Side-chain replacements in a minibinder for a heptose bisphosphate phosphatase

The target was D,D-heptose 1,7-bisphosphate phosphatase from the Parcubacteria group.

Target sequence: MSDRLRPAAFLDRDGTVVRNIYRPWLGKYTAPFSMDELWFAPGVLMAMSILDDAGYLRILITNQPDVSYGWITREEWGKIQKEVIRNLRLGGAYFCRHRRGDSCYFRKPNPGMILAAAKKWGVDLAASFIVGDTDADTGAGKAAGCRTILIDADYNKAVEADFRVPNILEAAKLIRDL

Starting minibinder: QYTPDGDELILYLDPNLPGIDIFFDKENKKAKLVFFDADDNEIEPTEEDFEYAKSLVEAAGFSV

Folding the sequences together gives this model.
Amino acid sequence: MSDRLRPAAFLDRDGTVVRNIYRPWLGKYTAPFSMDELWFAPGVLMAMSILDDAGYLRILITNQPDVSYGWITREEWGKIQKEVIRNLRLGGAYFCRHRRGDSCYFRKPNPGMILAAAKKWGVDLAASFIVGDTDADTGAGKAAGCRTILIDADYNKAVEADFRVPNILEAAKLIRDL
Amino acid sequence: QYTPDGDELILYLDPNLPGIDIFFDKENKKAKLVFFDADDNEIEPTEEDFEYAKSLVEAAGFSV
Repeated sequence: MSDRLRPAAFLDRDGTVVRNIYRPWLGKYTAPFSMDELWFAPGVLMAMSILDDAGYLRILITNQPDVSYGWITREEWGKIQKEVIRNLRLGGAYFCRHRRGDSCYFRKPNPGMILAAAKKWGVDLAASFIVGDTDADTGAGKAAGCRTILIDADYNKAVEADFRVPNILEAAKLIRDL
Repeated sequence: QYTPDGDELILYLDPNLPGIDIFFDKENKKAKLVFFDADDNEIEPTEEDFEYAKSLVEAAGFSV
């Protein structure tokens, strides 16, 4: 009994715990490019409390190519990342800087970051969830053996997941009640 | 020398754990590990942290 694995909530950053920013000149949403653009998702602090009270490890799993694209400096990116971790009291964070299209064991939808976290923290993947807003999240979760929760958005209507919820707070309530 | 273009970065973001940067050299199938504290100073890892990071490198098909 003393060697029991723990369940985890694997959390995407942008579009899940942090708001995406719409860029009219790109016609799409992006991550924040500066501290001034950092806005936490509504209800995220309550969501983190719910998950913590339910006994879930809370681990960030995020693709972060914007430094490699030159949209944000490594220093400014680092400030944003540290602020997210401290404010949400996350137990760990994993991220990959590779661009879309780069071959990478760790970059979602590959499961490498989830598997790395499971090894470090002793995670029961079958009892665990990934929460995100794109097919990269659901793909990584399926490949790792987690259940998948998608945050509903206009850009992901065709993405399949085990569950679809309107926001991170409802994801946390769902995880608690399952 | 490893270049940062397309770098893989894996962080433990607990104030009590070191951060880990992994830089992959795809041509030579090698990786460089850099460990750092909360202030981004490079530090020497514990044996346990080094072996963990090395295991991630090997899982990706590379060697330290």

Every structure and every change in binding described here came from computation, not from experiment.

Candidate 1. The predicted effect of E8K, D40Q and L56M on binding was strongly unfavorable. In the starting binder, Glu8 lay lightly against target residues Cys96 to His98, Asp40 formed a salt bridge with the target's Lys82, and Leu56 rested on its Phe106 and Ala116. The variant could not be placed reliably. Removing acids near basic target residues may have hurt, but no replacement could be singled out.

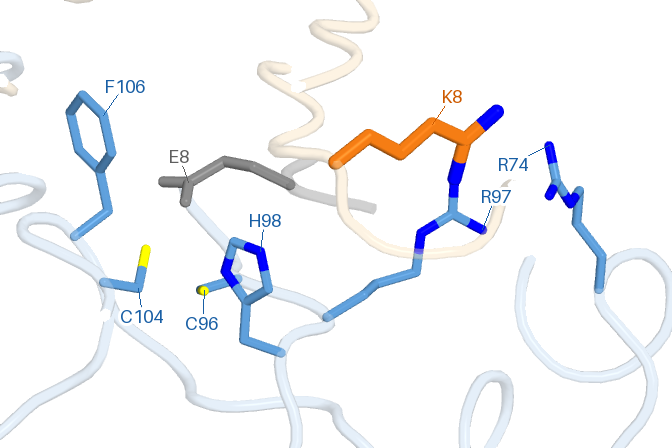
E8K is shown near target Arg74, Arg97 and His98, with the old side chain gray, the new one orange and target residues blue. Dashes in these pictures mark polar contacts in a single prediction; some don't hold up in repeat predictions, and the text doesn't count them.

Candidate 2. With G6D, L9F and A60L, modelled binding was much weaker than that of the working design, still the starting sequence. The binder's new Asp6 reached target His98 and Arg99, Phe9 settled against Phe95, Phe106 and Met113, and Leu60 kept alanine's partners, Tyr105 and Phe106. However, binder Leu56 lost Phe106 and Ala59 lost Tyr105. The added bulk perhaps pushed the binder's helix off this aromatic patch.

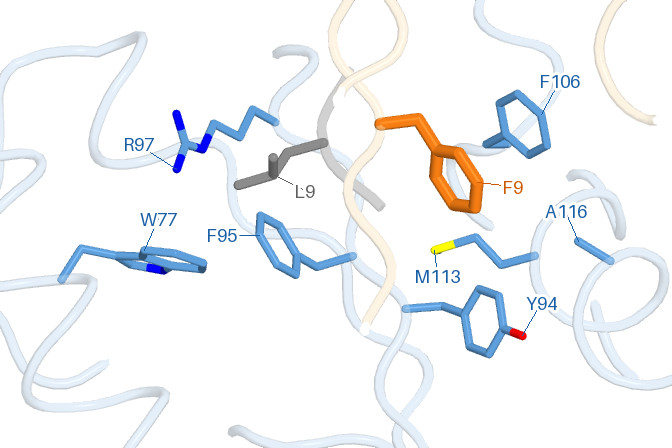
L9F is shown with target Phe95, Phe106 and Met113.

Candidate 3. The L11F variant was predicted to bind about as strongly as the working design. Leu11, in the binder's first strand, had only skimmed target residues Ala93 to Phe95, whereas phenylalanine leaned against Tyr94. That closer contact brought no evident benefit, and leucine stayed.

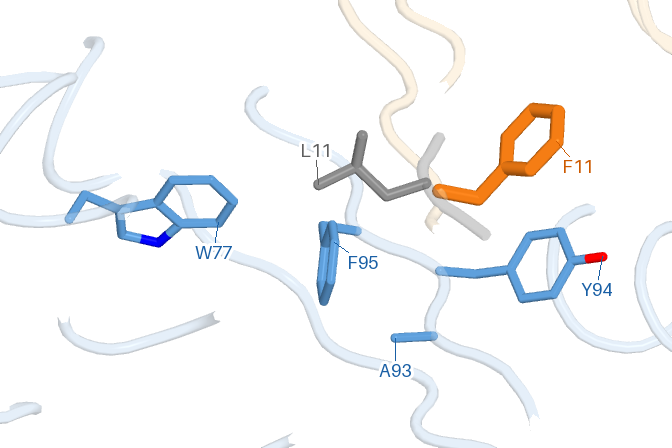
L11F is shown beside target Ala93, Tyr94 and Phe95.

Candidate 4. What G6D, L9F and F24P did, basically, was cut predicted binding sharply. Binder Asp6 merely brushed target Ser68 and His98. Phe9 met the target's Phe106, but position 24, in the second strand, lost its own hold on that ring. Proline suits strands poorly, yet it could not take all the blame, since the other replacements had also fared badly in candidate 2.

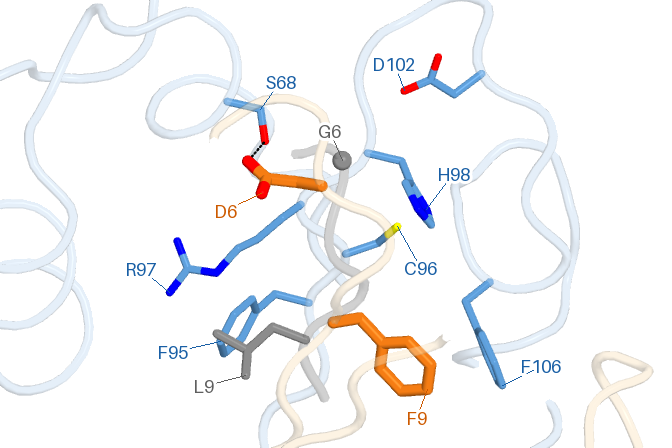
L9F and G6D are shown with target Ser68, His98 and Phe106.

Candidate 5. Against the working design, the variant with Y12F, L13E and F24P was expected to be by far the weaker binder. Binder Tyr12 and Leu13 had grazed target Ala93 and Gly92, respectively, and Phe24 had lain against Phe106. No dependable complex emerged. The strand proline was again a suspect, though it was never tried alone.

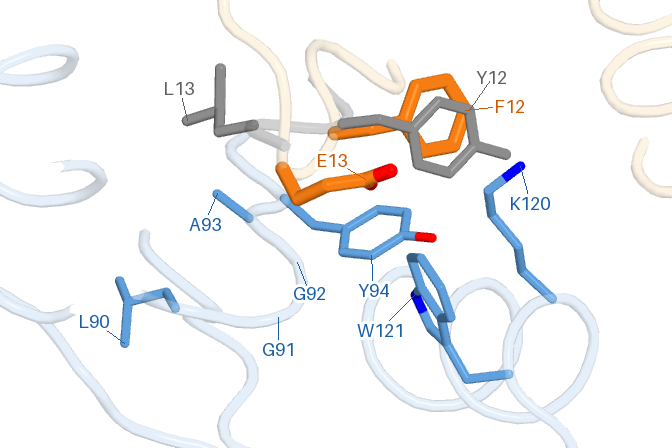
Y12F and L13E are shown near target Gly92, Ala93 and Tyr94.

Candidate 6. Given D5E, I10P and A60G, the binder was predicted to hold the target much less well. Its Asp5 had made no lasting contact, Ile10 had lightly touched target Tyr94 and Phe95, and Ala60 had sat against Tyr105 and Phe106. The variant's position was uncertain. Proline removes a backbone hydrogen-bond donor from a strand and glycine loosens a helix, so either might have contributed.

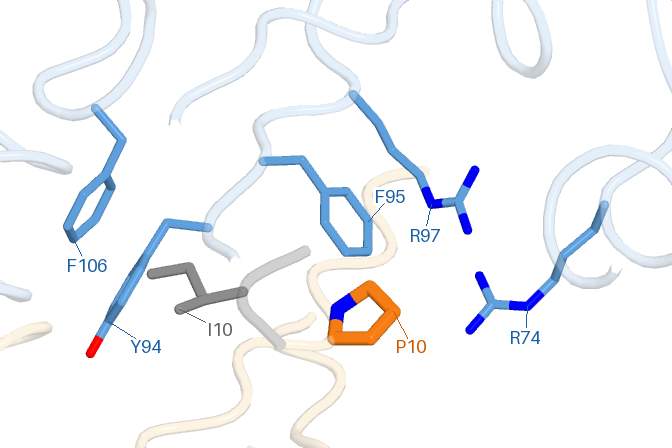
I10P is laid onto the earlier design's pose, near target Tyr94 and Phe95.

Candidate 7. The computed effect of L13Q on binding was essentially nil. This binder loop residue traded a faint contact with target Gly92 for equally faint ones with Leu90 and Gly91. A side chain so little engaged apparently did not need to be hydrophobic, but the replacement was not kept.

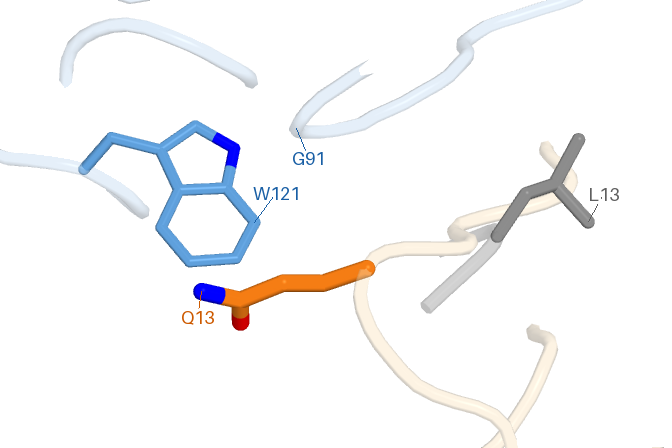
L13Q is shown near target Gly91 and Trp121, with the old binder laid onto the new pose.

Candidate 8. For Y52I, predicted binding fell far below that of the working design. From the binder's helix, Tyr52 had hydrogen-bonded to target Tyr94 and the backbone of Ala116 while lying against Lys120. Isoleucine has neither the ring nor the hydroxyl, and the variant found no convincing placement. Because this replacement came alone, it marked Tyr52 as a likely anchor.

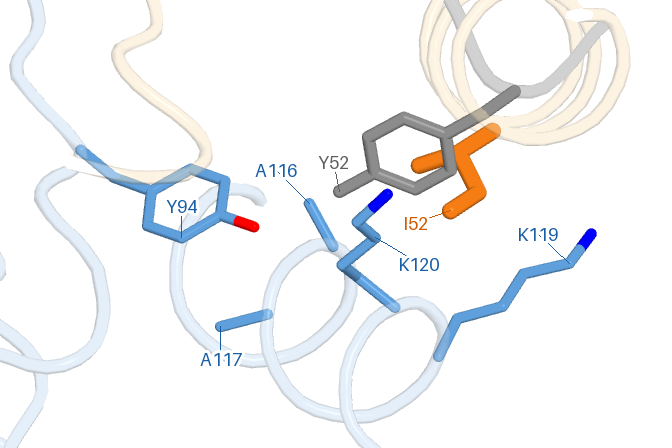
Y52I is shown with target Tyr94, Ala116 and Lys120.

Candidate 9. The F24L variant bound less strongly than the working design in the prediction. Leucine still touched the target's Phe106, as the binder's phenylalanine had. Being hydrophobic was seemingly not enough here, and a broad aromatic face probably fitted the target's ring better.

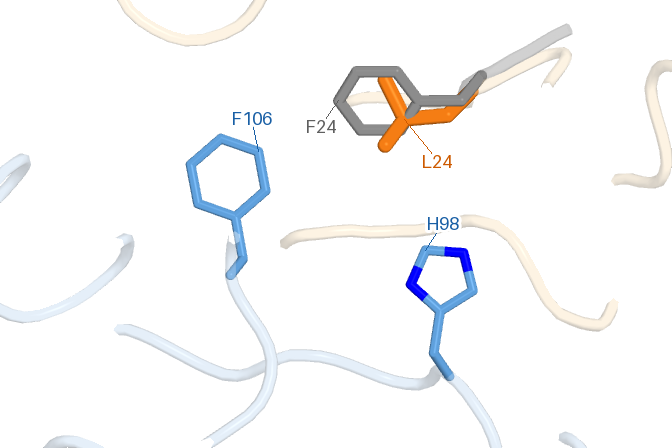
F24L is shown with target His98 and Phe106.

Candidate 10. Put simply, L9Y reduced modelled binding. Binder Leu9 had been in slight contact with target Phe95 and Cys96, while tyrosine lay against Arg97 instead. The larger, more polar side chain may have fitted this stretch of strand less well, although the contacts did not settle the cause.

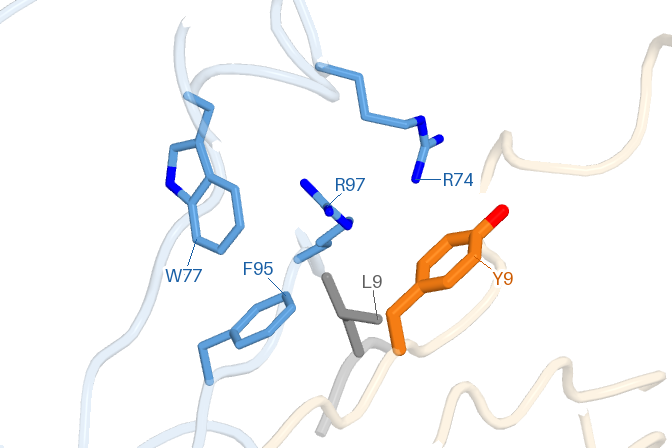
L9Y is shown with target Phe95 and Arg97.

Candidate 11. Compared with the working design, D7Q was predicted to give a roughly equal binder. The longer, neutral glutamine turned a glancing contact with target His98 into a firmer one. Neither that contact nor the lost charge seemed to matter much in this binder loop, and Asp7 remained.

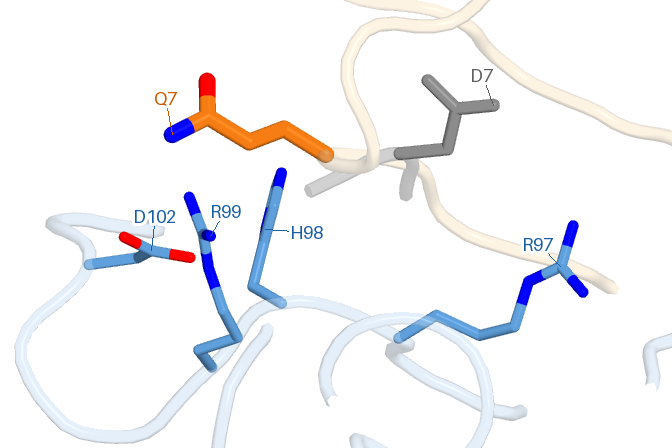
D7Q is shown beside target Arg97, His98 and Arg99.

Candidate 12. With L9M, D21N and L56W, the binder was expected to bind far worse. Its Leu9 had skimmed target Phe95 and Cys96, Asp21 had formed a salt bridge with Arg74, and Leu56 had fitted against Phe106 and Ala116. No trustworthy arrangement was found. Tryptophan may have been too large for leucine's place, but the replacements could not be separated.

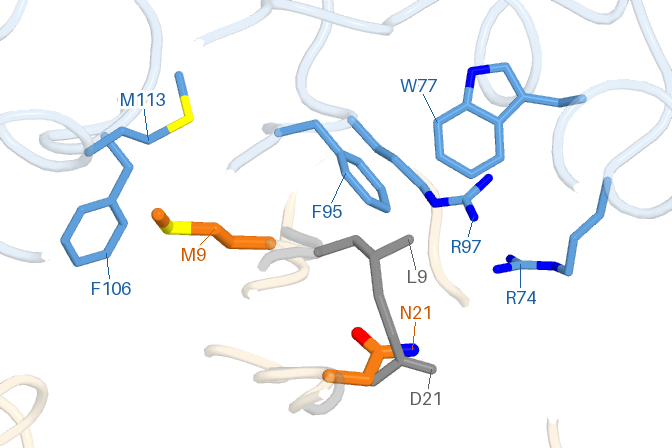
L9M and D21N are shown with target Arg74, Phe95 and Phe106.

Candidate 13. The predicted effect of D7V, P15S and D21S was favorable, and this variant became the working design. None of the new binder side chains held a steady target contact. Position 7 gave up its light touch on target His98, position 15 stayed unengaged, and position 21 lost the salt bridge to Arg74. The contacts therefore did not explain the gain, though they suggested that this bridge was dispensable.

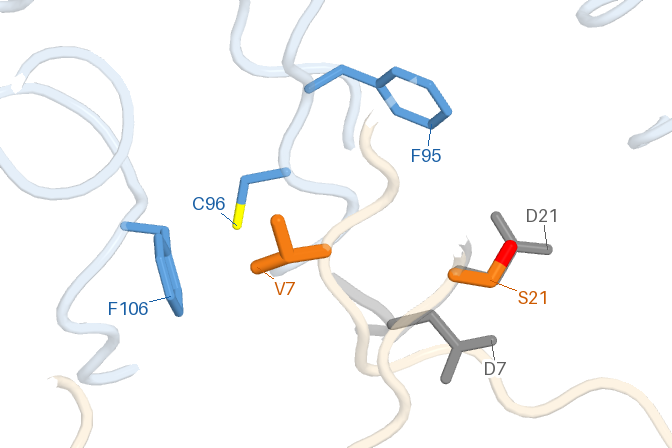
D7V and D21S are shown with target Phe95, Cys96 and Phe106, with the old binder laid onto the new pose.

Candidate 14. For I10L, computed binding was on par with that of the new working design. Binder Ile10 had by now settled against target Phe95. Leucine kept that contact, reached Trp77 and made a backbone hydrogen bond with Phe95. Either aliphatic side chain seemed to suit these aromatic neighbors, and isoleucine was retained.

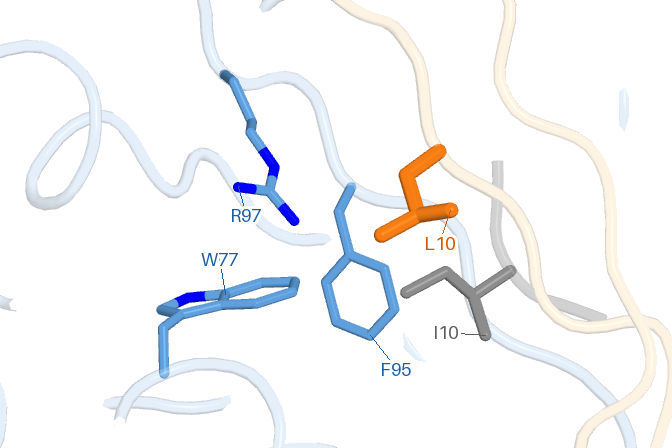
I10L is shown with target Trp77, Phe95 and Arg97, with the old binder laid onto the new pose.

Candidate 15. The L9P variant was predicted to bind far less strongly than the working design. Neither leucine nor proline held a steady target contact in this comparison, so no lost side-chain contact accounted for the drop. More plausibly, proline distorted the binder's first strand, which ran alongside a strand of the target.

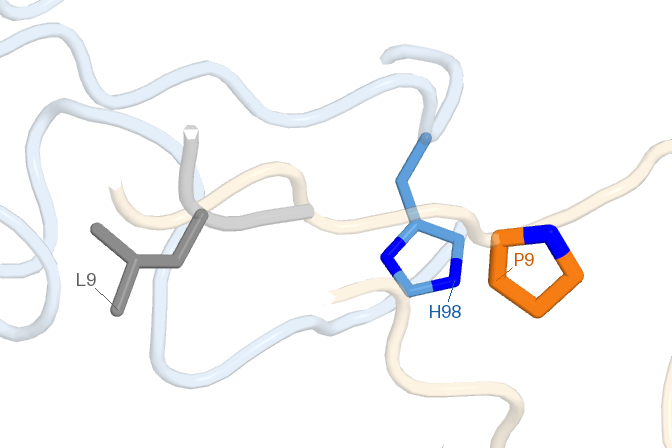
L9P is shown near target His98, with the old binder laid onto the new pose.

Candidate 16. What D40Y did was weaken predicted binding. The binder's loop aspartate had formed a salt bridge with target Lys82, which tyrosine only brushed. A neutral ring was probably a poor substitute for a carboxylate facing a positive charge, and Asp40 stayed.

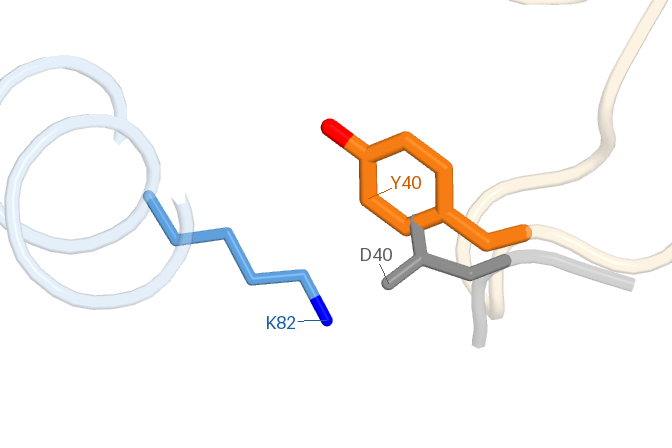
D40Y is shown with target Lys82.

Candidate 17. Against the working design, the L11I variant was predicted to be the stronger binder, and it was kept. Binder Leu11 had lacked a steady partner, whereas isoleucine nestled against target Tyr94. Binder Ile10 also gained contact with Arg97, and Ser15 met Arg89 and formed a backbone hydrogen bond with Leu90. Phenylalanine had reached Tyr94 without benefit in the earlier design, so that contact alone was an unlikely explanation. Isoleucine, being beta-branched, favors strands and may have helped this whole segment line up with the target.

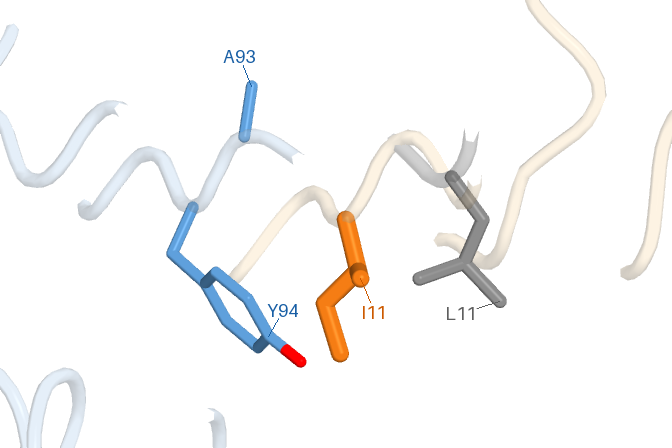
L11I is shown with target Ala93 and Tyr94, with the old binder laid onto the new pose.

Candidate 17 was the best design overall. It carried D7V, L11I, P15S and D21S, had a confidently modelled interface, and was predicted to bind better than the starting design.

Final minibinder: QYTPDGVELIIYLDSNLPGISIFFDKENKKAKLVFFDADDNEIEPTEEDFEYAKSLVEAAGFSV

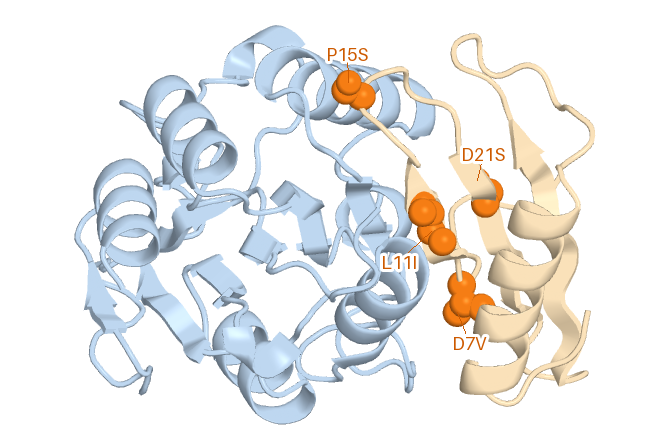
The final complex is shown with the target pale blue, the binder pale orange and the side chains that differ from the start as orange spheres.

Taken together, the predictions favored a binder strand paired with the target's, with backbone hydrogen bonds from binder Glu8, Ile10, Tyr12 and Ser15 to target Arg97, Phe95, Ala93 and Leu90, respectively. Along it, they favored leucine at position 9 against target Phe106 and Met113, isoleucine or leucine at 10 against Trp77 and Phe95, and isoleucine at 11 against Tyr94.

Beyond the strand, they favored tyrosine at binder position 52, hydrogen-bonded to target Tyr94 and Ala116, and phenylalanine at 24 against Phe106. Binder Leu56, Ala59 and Ala60 covered the target's Tyr105 and Phe106 patch, although none was replaced alone. Acids met the target's basic residues: Glu8 paired with Arg74 and Arg97, Asp40 with Lys82, and Asp49 with Lys120. Of these, only Asp40 was tested by itself.

The predictions argued against proline in the binder's strands, tyrosine at positions 9 or 40, and giving up the rings at 24 and 52. Less certainly, they argued against extra bulk at 56 and 60. Positions 7 and 13 tolerated change, and extra contacts alone did not reliably improve predicted binding.